Substitutions in a minibinder against a Rho termination factor N-terminal domain-containing protein

The target is a bacterial Rho termination factor N-terminal domain-containing protein.

Target sequence: MSEVDTETPVVQDELATLKHRADMLGISYHPSIGVEKLREKVRAALEEAAPATASQEEEPSVPEEETLAQKRVRLRKEAAALVRIRVTCMNPAKAEWEGEVFTAGNASVGSFRKYVPFNADEGWHVPNIIYKQMRDRQCQVFTTVRDSRGNSVRKGKLIREFAIEVLPQLTKAELEELARRQAMAGSID

Starting binder sequence: QYYDVWIVKYKGNYELHVFDEDGFYYTDDQSKSLDDVLSFLRLKYGDNYRLKGYLLEYNELPFR

Predicted complex (target, then binder):
Amino acid sequence: MSEVDTETPVVQDELATLKHRADMLGISYHPSIGVEKLREKVRAALEEAAPATASQEEEPSVPEEETLAQKRVRLRKEAAALVRIRVTCMNPAKAEWEGEVFTAGNASVGSFRKYVPFNADEGWHVPNIIYKQMRDRQCQVFTTVRDSRGNSVRKGKLIREFAIEVLPQLTKAELEELARRQAMAGSID
Amino acid sequence: QYYDVWIVKYKGNYELHVFDEDGFYYTDDQSKSLDDVLSFLRLKYGDNYRLKGYLLEYNELPFR
Repeated sequence: MSEVDTETPVVQDELATLKHRADMLGISYHPSIGVEKLREKVRAALEEAAPATASQEEEPSVPEEETLAQKRVRLRKEAAALVRIRVTCMNPAKAEWEGEVFTAGNASVGSFRKYVPFNADEGWHVPNIIYKQMRDRQCQVFTTVRDSRGNSVRKGKLIREFAIEVLPQLTKAELEELARRQAMAGSID
Repeated sequence: QYYDVWIVKYKGNYELHVFDEDGFYYTDDQSKSLDDVLSFLRLKYGDNYRLKGYLLEYNELPFR
């Protein structure tokens, strides 16, 4: 029974993974911190950064008195604000890719990780923080020097990876019309 | 000027995670080939990075 050898590296990977998550969340820790203590710190930070905002209802408070908590909510709303886009991938190495997962965030607004399909003709909604990172995204491509007849030399360079078209957002009226049509289709006398 | 970077393995792909000087983090490259990600890292960042993690496997990431 020699199954132990295949499982040993996983333990060290967990601590390194937790340190990575802590760094992304802006959590301070001693370099000698143990797995259990770091796991608790990360869990606590995720609970604080993931407010119980599953409800669509915003606080009805008038902005005449913006607290620090309300400012944090506003900044998160601005980062999470949806942008409707159509994405074309310009990277030749991804010609067969149907889409990609993107991650963006900071300690103030938390972490966003979203799948974005390529060539979605109907558009796709992404958080503004994701859209901005996709806009700046670069990839490596190779070009062939066309001078030498005896030698073709490939040279790598960076290009913009995505061509992004920002589409008009669906209005509240358009969303309500869609919902009304669906209701009428499903239940008329 | 140094960027903190991580190489993350997720669902058969390799992701380059970057933490910039403004405290913003993001995936800056993704490929099925580890060599392609490493090539991108060297091409874009030269020597101006610190590799803080290598081949970290994520089953669960913080998401919103």

All structures and binding outcomes here are computed predictions, with no experimental measurement behind them.

Design 1. K44E replaces the binder's helical Lys44, which rests against target Leu158. The variant is predicted to bind far less tightly than the parent, here the starting binder. The model cannot place it reliably, so the cause is uncertain, though a shorter, acidic side chain may cover leucine poorly.

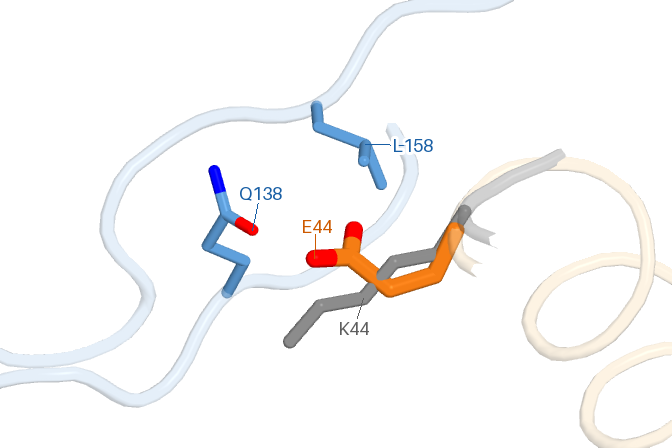
K44E on the parent's pose near target Gln138 and Leu158, with the old side chain gray, the new one orange and target residues blue. Dashes in these pictures mark polar contacts in a single prediction; the description keeps to bonds found in a majority of the models.

Design 2. K44F puts an aromatic ring at the same contact with target Leu158. Per the model, binding moves downward relative to the parent. Phe44 still touches Leu158, but the binder shifts: its Trp6 and His17 leave target His20, while its Tyr10 and His17 meet target Val101 and Thr103. Greater hydrophobicity at position 44 appears insufficient.

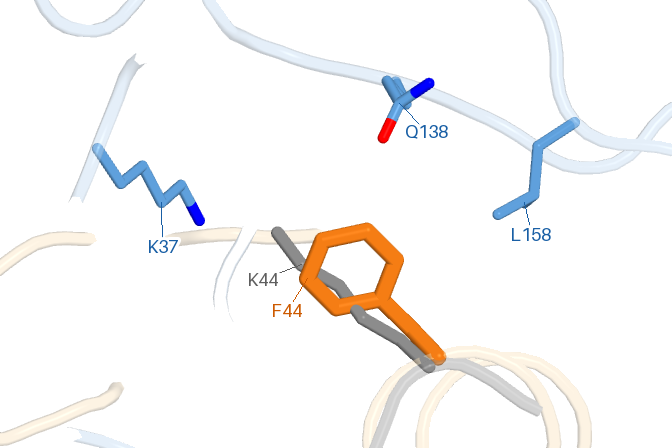
K44F near target Lys37, Gln138 and Leu158, with the parent laid onto the new pose.

Design 3. Q30F/P62D changes binder Gln30, a strand residue that lies against target Trp97 and Glu100 and hydrogen-bonds to target Lys94 and the Val101 backbone. Loop residue Pro62 has no lasting contact. Carrying both substitutions, the binder forms a much weaker predicted interaction than the parent. No dependable pose emerges, and the two effects cannot be separated.

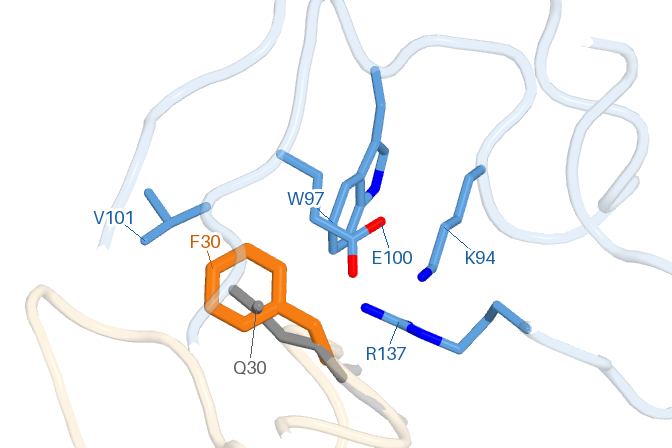
Q30F with target Lys94, Trp97, Glu100, Val101 and Arg137.

Design 4. F40Y adds a hydroxyl to binder Phe40, which sits on the helix against target Gln138, Cys139 and Leu158. The variant is expected to bind less tightly than the parent. Tyr40 keeps those contacts and hydrogen-bonds to the Gln138 backbone, while binder Leu56 loses target Ala16. The new bond may not repay the cost of taking the hydroxyl out of water.

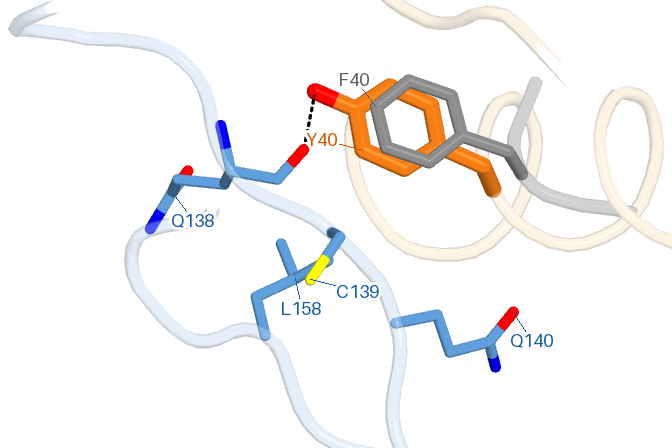
F40Y with target Gln138, Cys139, Gln140 and Leu158.

Design 5. Q30Y alters binder Gln30 alone, at its contact with target Lys94, Trp97, Glu100 and Val101. Modelled binding drops sharply from the parent's, and the pose is unresolved. Together with design 3, this suggests that the site has little room for an aromatic ring.

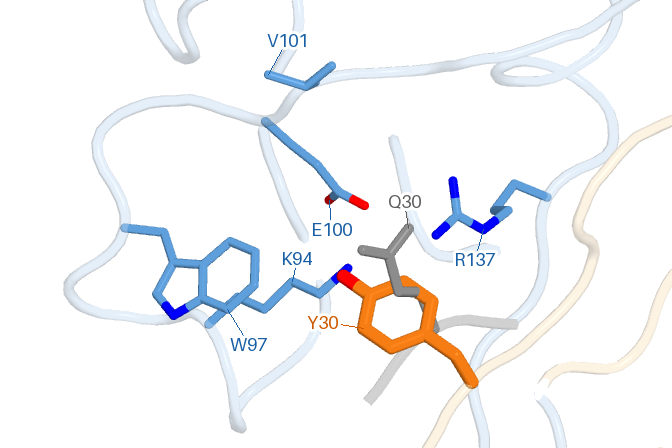
Q30Y with target Lys94, Trp97, Glu100, Val101 and Arg137.

Design 6. K44R keeps the positive charge of binder Lys44 beside target Leu158. The computed interaction is much weaker than the parent's. In a shifted pose, Arg44 trades Leu158 for a hydrogen bond to target Gln138, and binder Leu43 loses target Lys157. Charge alone does not seem to explain the preference for lysine; its slim shape may matter.

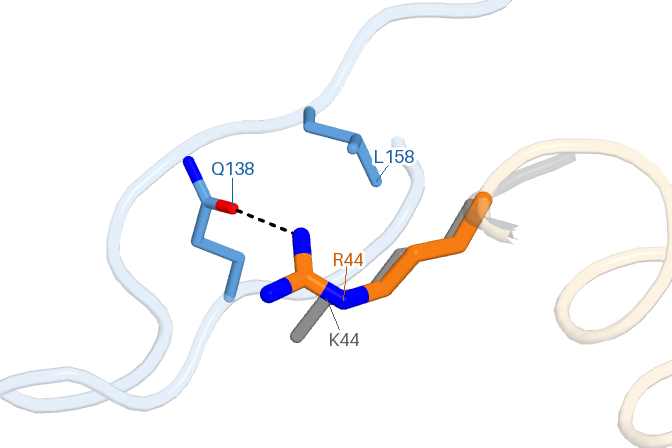
K44R with target Gln138 and Leu158.

Design 7. D28E lengthens binder Asp28, a strand residue whose backbone hydrogen-bonds to target Arg137. The variant is predicted to bind far more loosely than the parent. No trustworthy pose results, and a backbone contact does not explain such sensitivity to the side chain.

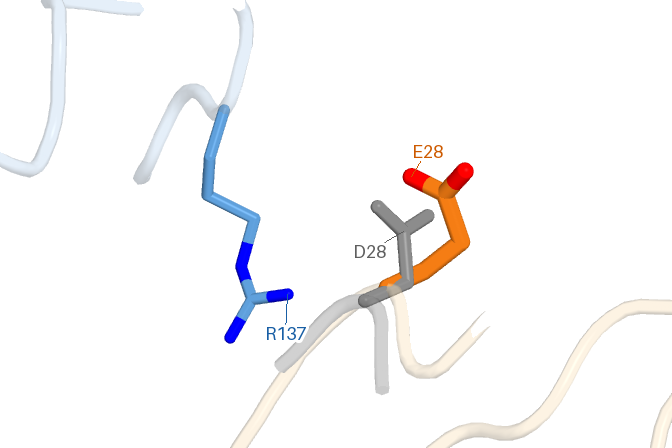
D28E with target Arg137.

Design 8. W6R replaces Trp6 in the binder's first strand, which leans on and hydrogen-bonds to target His20. Per the model, binding falls steeply relative to the parent. The binder has no settled placement. One possibility is that the added positive charge is unwelcome near target Arg21.

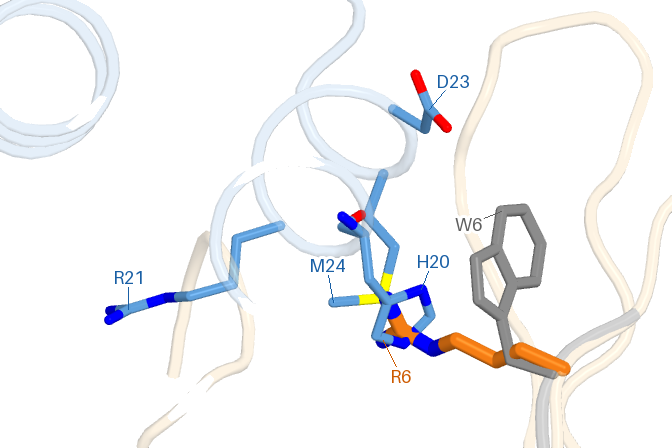
W6R on the parent's pose near target His20, Arg21, Asp23 and Met24.

Design 9. K44P puts proline into the binder's helix where Lys44 meets target Leu158. The resulting interaction is computed to be far weaker than the parent's, with no reliable pose. Proline lacks both lysine's reach and a backbone amide hydrogen, so it may distort the helix as well as forfeit the contact.

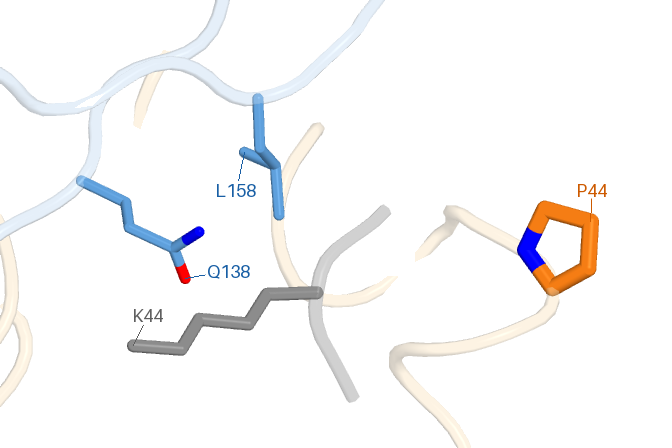
K44P on the parent's pose near target Gln138 and Leu158.

Design 10. E15K reverses the charge of Glu15 in the binder's second strand, which forms a salt bridge with target Arg113. The variant is expected to bind much less tightly than the parent. Its position on the target is uncertain, but replacing an attraction with a repulsion is a likely cause.

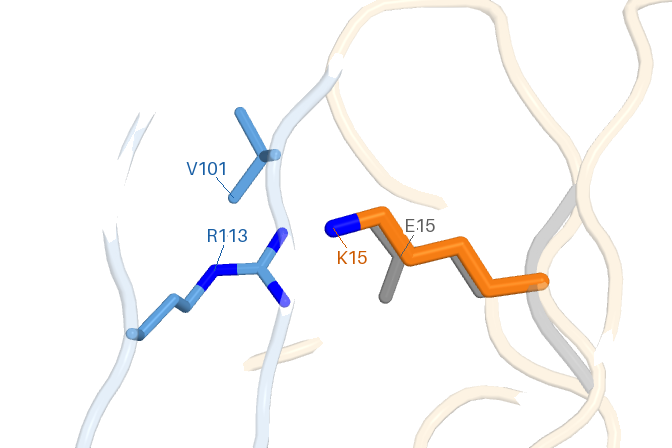
E15K on the parent's pose near target Val101 and Arg113.

Design 11. W6A removes the ring that binder Trp6 presents to target His20. Modelled binding stays about level with the parent's. Ala6 only grazes His20, and binder Leu43 loses target Lys157, but binder Phe19 now reaches target His20, Asp23 and Met24. Phe19 may compensate, and the drop in design 8 probably reflects the arrival of arginine more than the loss of tryptophan.

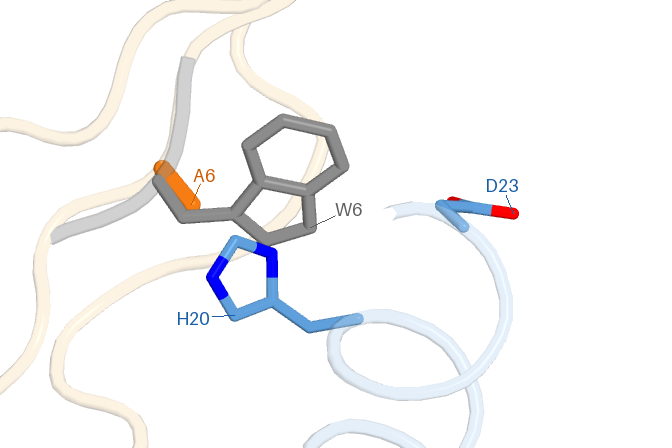
W6A with target His20 and Asp23.

Design 12. K32R/K44Y changes binder Lys32, a loop residue that brushes target Trp97, and Lys44, which contacts target Leu158. With this pair, the predicted interaction is weaker than the parent's. Arg32 settles against Trp97 and Tyr44 retains Leu158, while the binder shifts with the same gains and losses elsewhere as in design 2. That resemblance points toward the ring at position 44, though neither substitution is isolated.

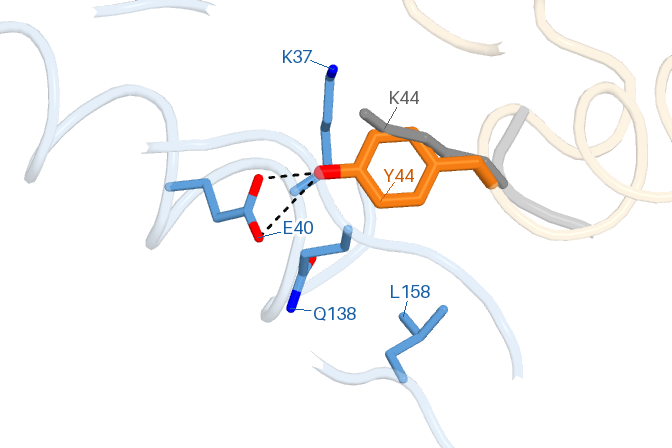
K44Y near target Lys37, Glu40, Gln138 and Leu158, with the parent laid onto the new pose.

Design 13. E60Q neutralizes binder Glu60, a loop residue in marginal contact with target Arg21. The variant is predicted to bind more tightly than the parent and becomes the new parent. Gln60 makes no persistent contact, and the pose shifts so that binder Trp6 and His17 leave target His20. The contacts do not explain the gain, but they suggest that His20 is dispensable.

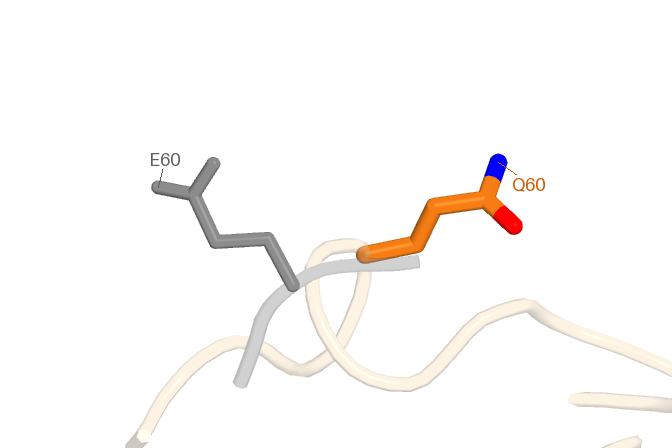
E60Q with the parent laid onto the new pose and no target residue close enough to draw.

Design 14. E15I/E21M removes two binder acids. Glu15 pairs with target Arg113, while loop residue Glu21 pairs with target Lys37 and shares a backbone hydrogen bond with target His30. Per the model, binding declines relative to the E60Q parent. Neither new residue holds a steady contact. The lost salt bridges are a plausible cause, with their separate shares unknown.

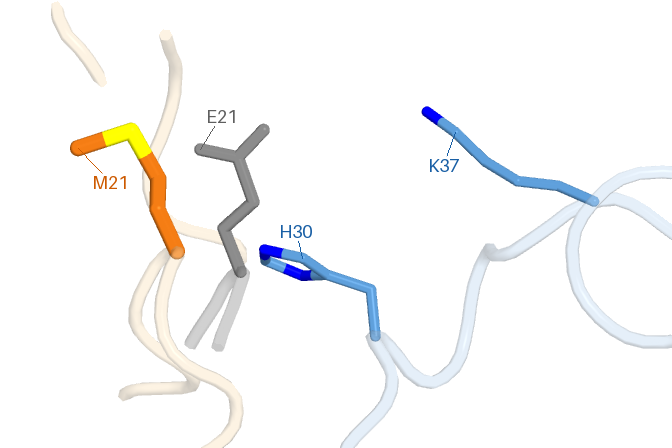
E21M with target His30 and Lys37.

Design 15. G23D/D28N changes two residues in the binder's third strand. Gly23 lightly contacts target Ser28 to His30 and Gly105 to Ala107, and the Asp28 backbone bonds to target Arg137. The computed interaction is far weaker than the parent's, with no credible pose. Asp23 may crowd a space that suits glycine, or position 28 may need aspartate specifically, as design 7 hints.

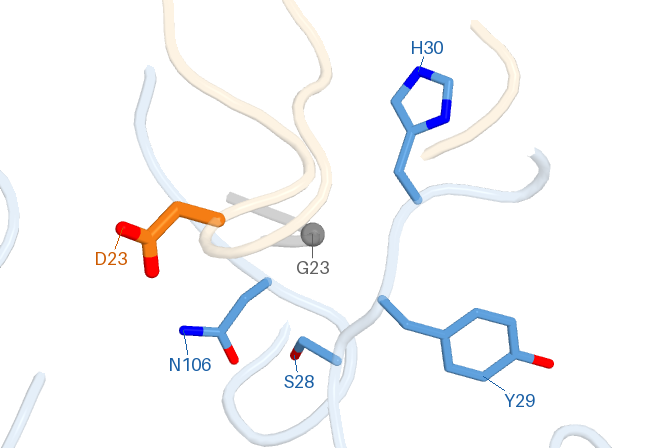
G23D on the parent's pose near target Ser28, Tyr29, His30 and Asn106.

Design 16. D29M replaces binder Asp29, a strand residue at the fringe of target Arg137. The variant is expected to bind less tightly than the parent. Met29 remains just as peripheral, and binder His17 gains a contact with target Thr103. These contacts leave the decline unexplained, although an acid may help at a distance from the arginine.

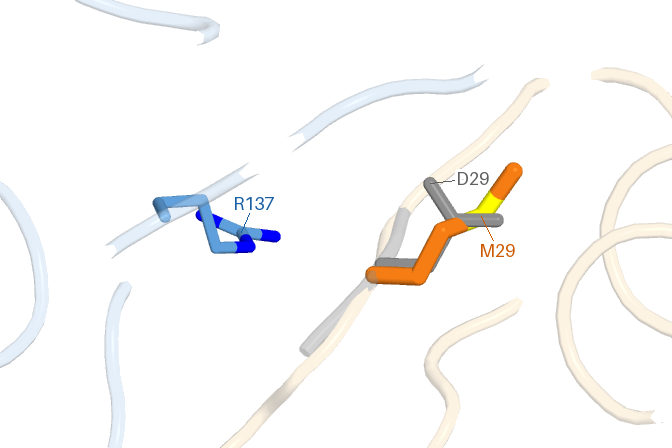
D29M with target Arg137.

Design 17. Y25H changes binder Tyr25, a strand residue that lies against target Gly105 and pairs with it backbone to backbone. Modelled binding rises above the parent's, and Y25H is carried forward alongside E60Q. His25 keeps that pairing, adds hydrogen bonds to the Gly105 backbone and target Ser111, and rests against both residues. Binder His17 also gains a contact with target Thr103, and binder Thr27 a hydrogen bond to it. The smaller, more polar ring probably fits the target's strands more closely.

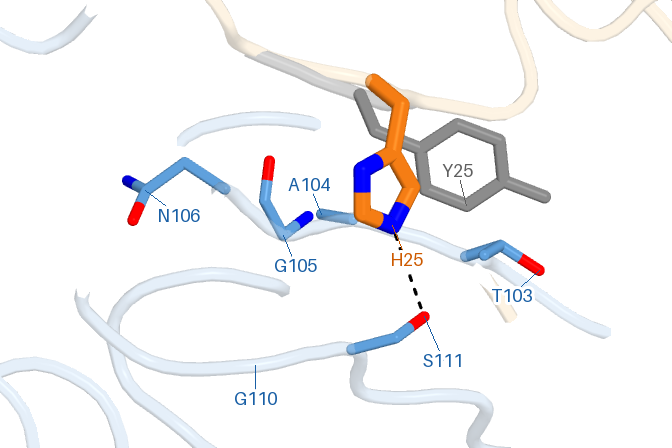
Y25H with target Thr103, Ala104, Gly105, Asn106, Gly110 and Ser111.

Design 18. D4Y/Q30A changes Asp4 in the binder's first strand, which has no stable contact, and Gln30, which meets target Lys94, Trp97, Glu100 and Val101. Carrying both, the binder forms a stronger predicted interaction than the parent, and both are kept. The pose shifts, and Tyr4 lies against target Met24. Ala30 gives up the Val101 hydrogen bond but keeps the other contacts. New hydrophobic packing, an easier fit at position 30, or both may account for the gain.

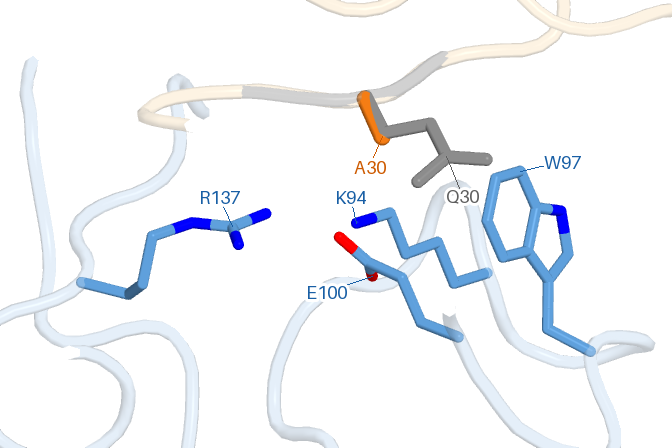
Q30A near target Lys94, Trp97, Glu100 and Arg137, with the parent laid onto the new pose.

The best design overall is design 18, carrying D4Y/Y25H/Q30A/E60Q. It is predicted to bind far more tightly than the starting binder, with a confidently modelled interface.

Final binder sequence: QYYYVWIVKYKGNYELHVFDEDGFHYTDDASKSLDDVLSFLRLKYGDNYRLKGYLLEYNQLPFR

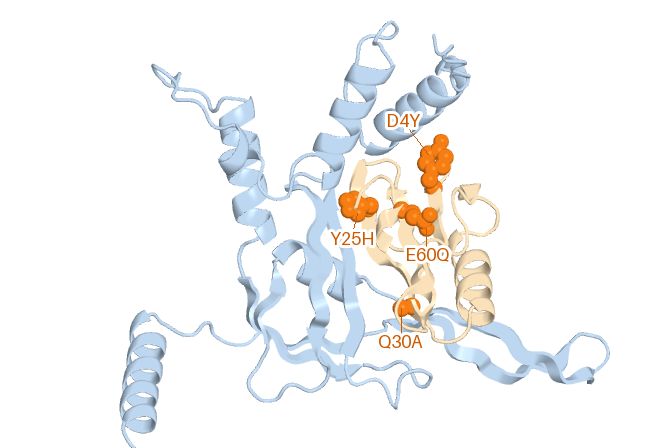
The final complex, with the target pale blue, the binder pale orange and side chains that differ from the start as orange spheres.

The predictions favor a binder strand paired with the target's, through binder His25 and Thr27 against target Gly105 and Thr103. Histidine is preferred to tyrosine at position 25, where it also reaches target Ser111. Further along, they favor keeping Asp28 and Asp29 near target Arg137, although Asp29 ends up close to the like charge of target Glu161. Position 30 accommodates alanine or glutamine beside target Trp97, and aromatic rings there are best avoided.

Around that strand, the predictions favor an acid at binder position 15 facing target Arg113, and neutral glutamine over glutamate at position 60. On the binder's helix, Phe40, Leu43 and Lys44 cover target Leu158; phenylalanine is preferred to tyrosine at 40, and lysine to every alternative tried at 44. Binder Tyr4, Trp6 and Phe19 give aromatic cover to target Met24 and Leu25, though Tyr4 is not tested alone and Trp6 gives way to alanine at little predicted cost in the starting binder. Other things to avoid are positive charge at binder positions 6 and 15 and, less certainly, replacing Gly23.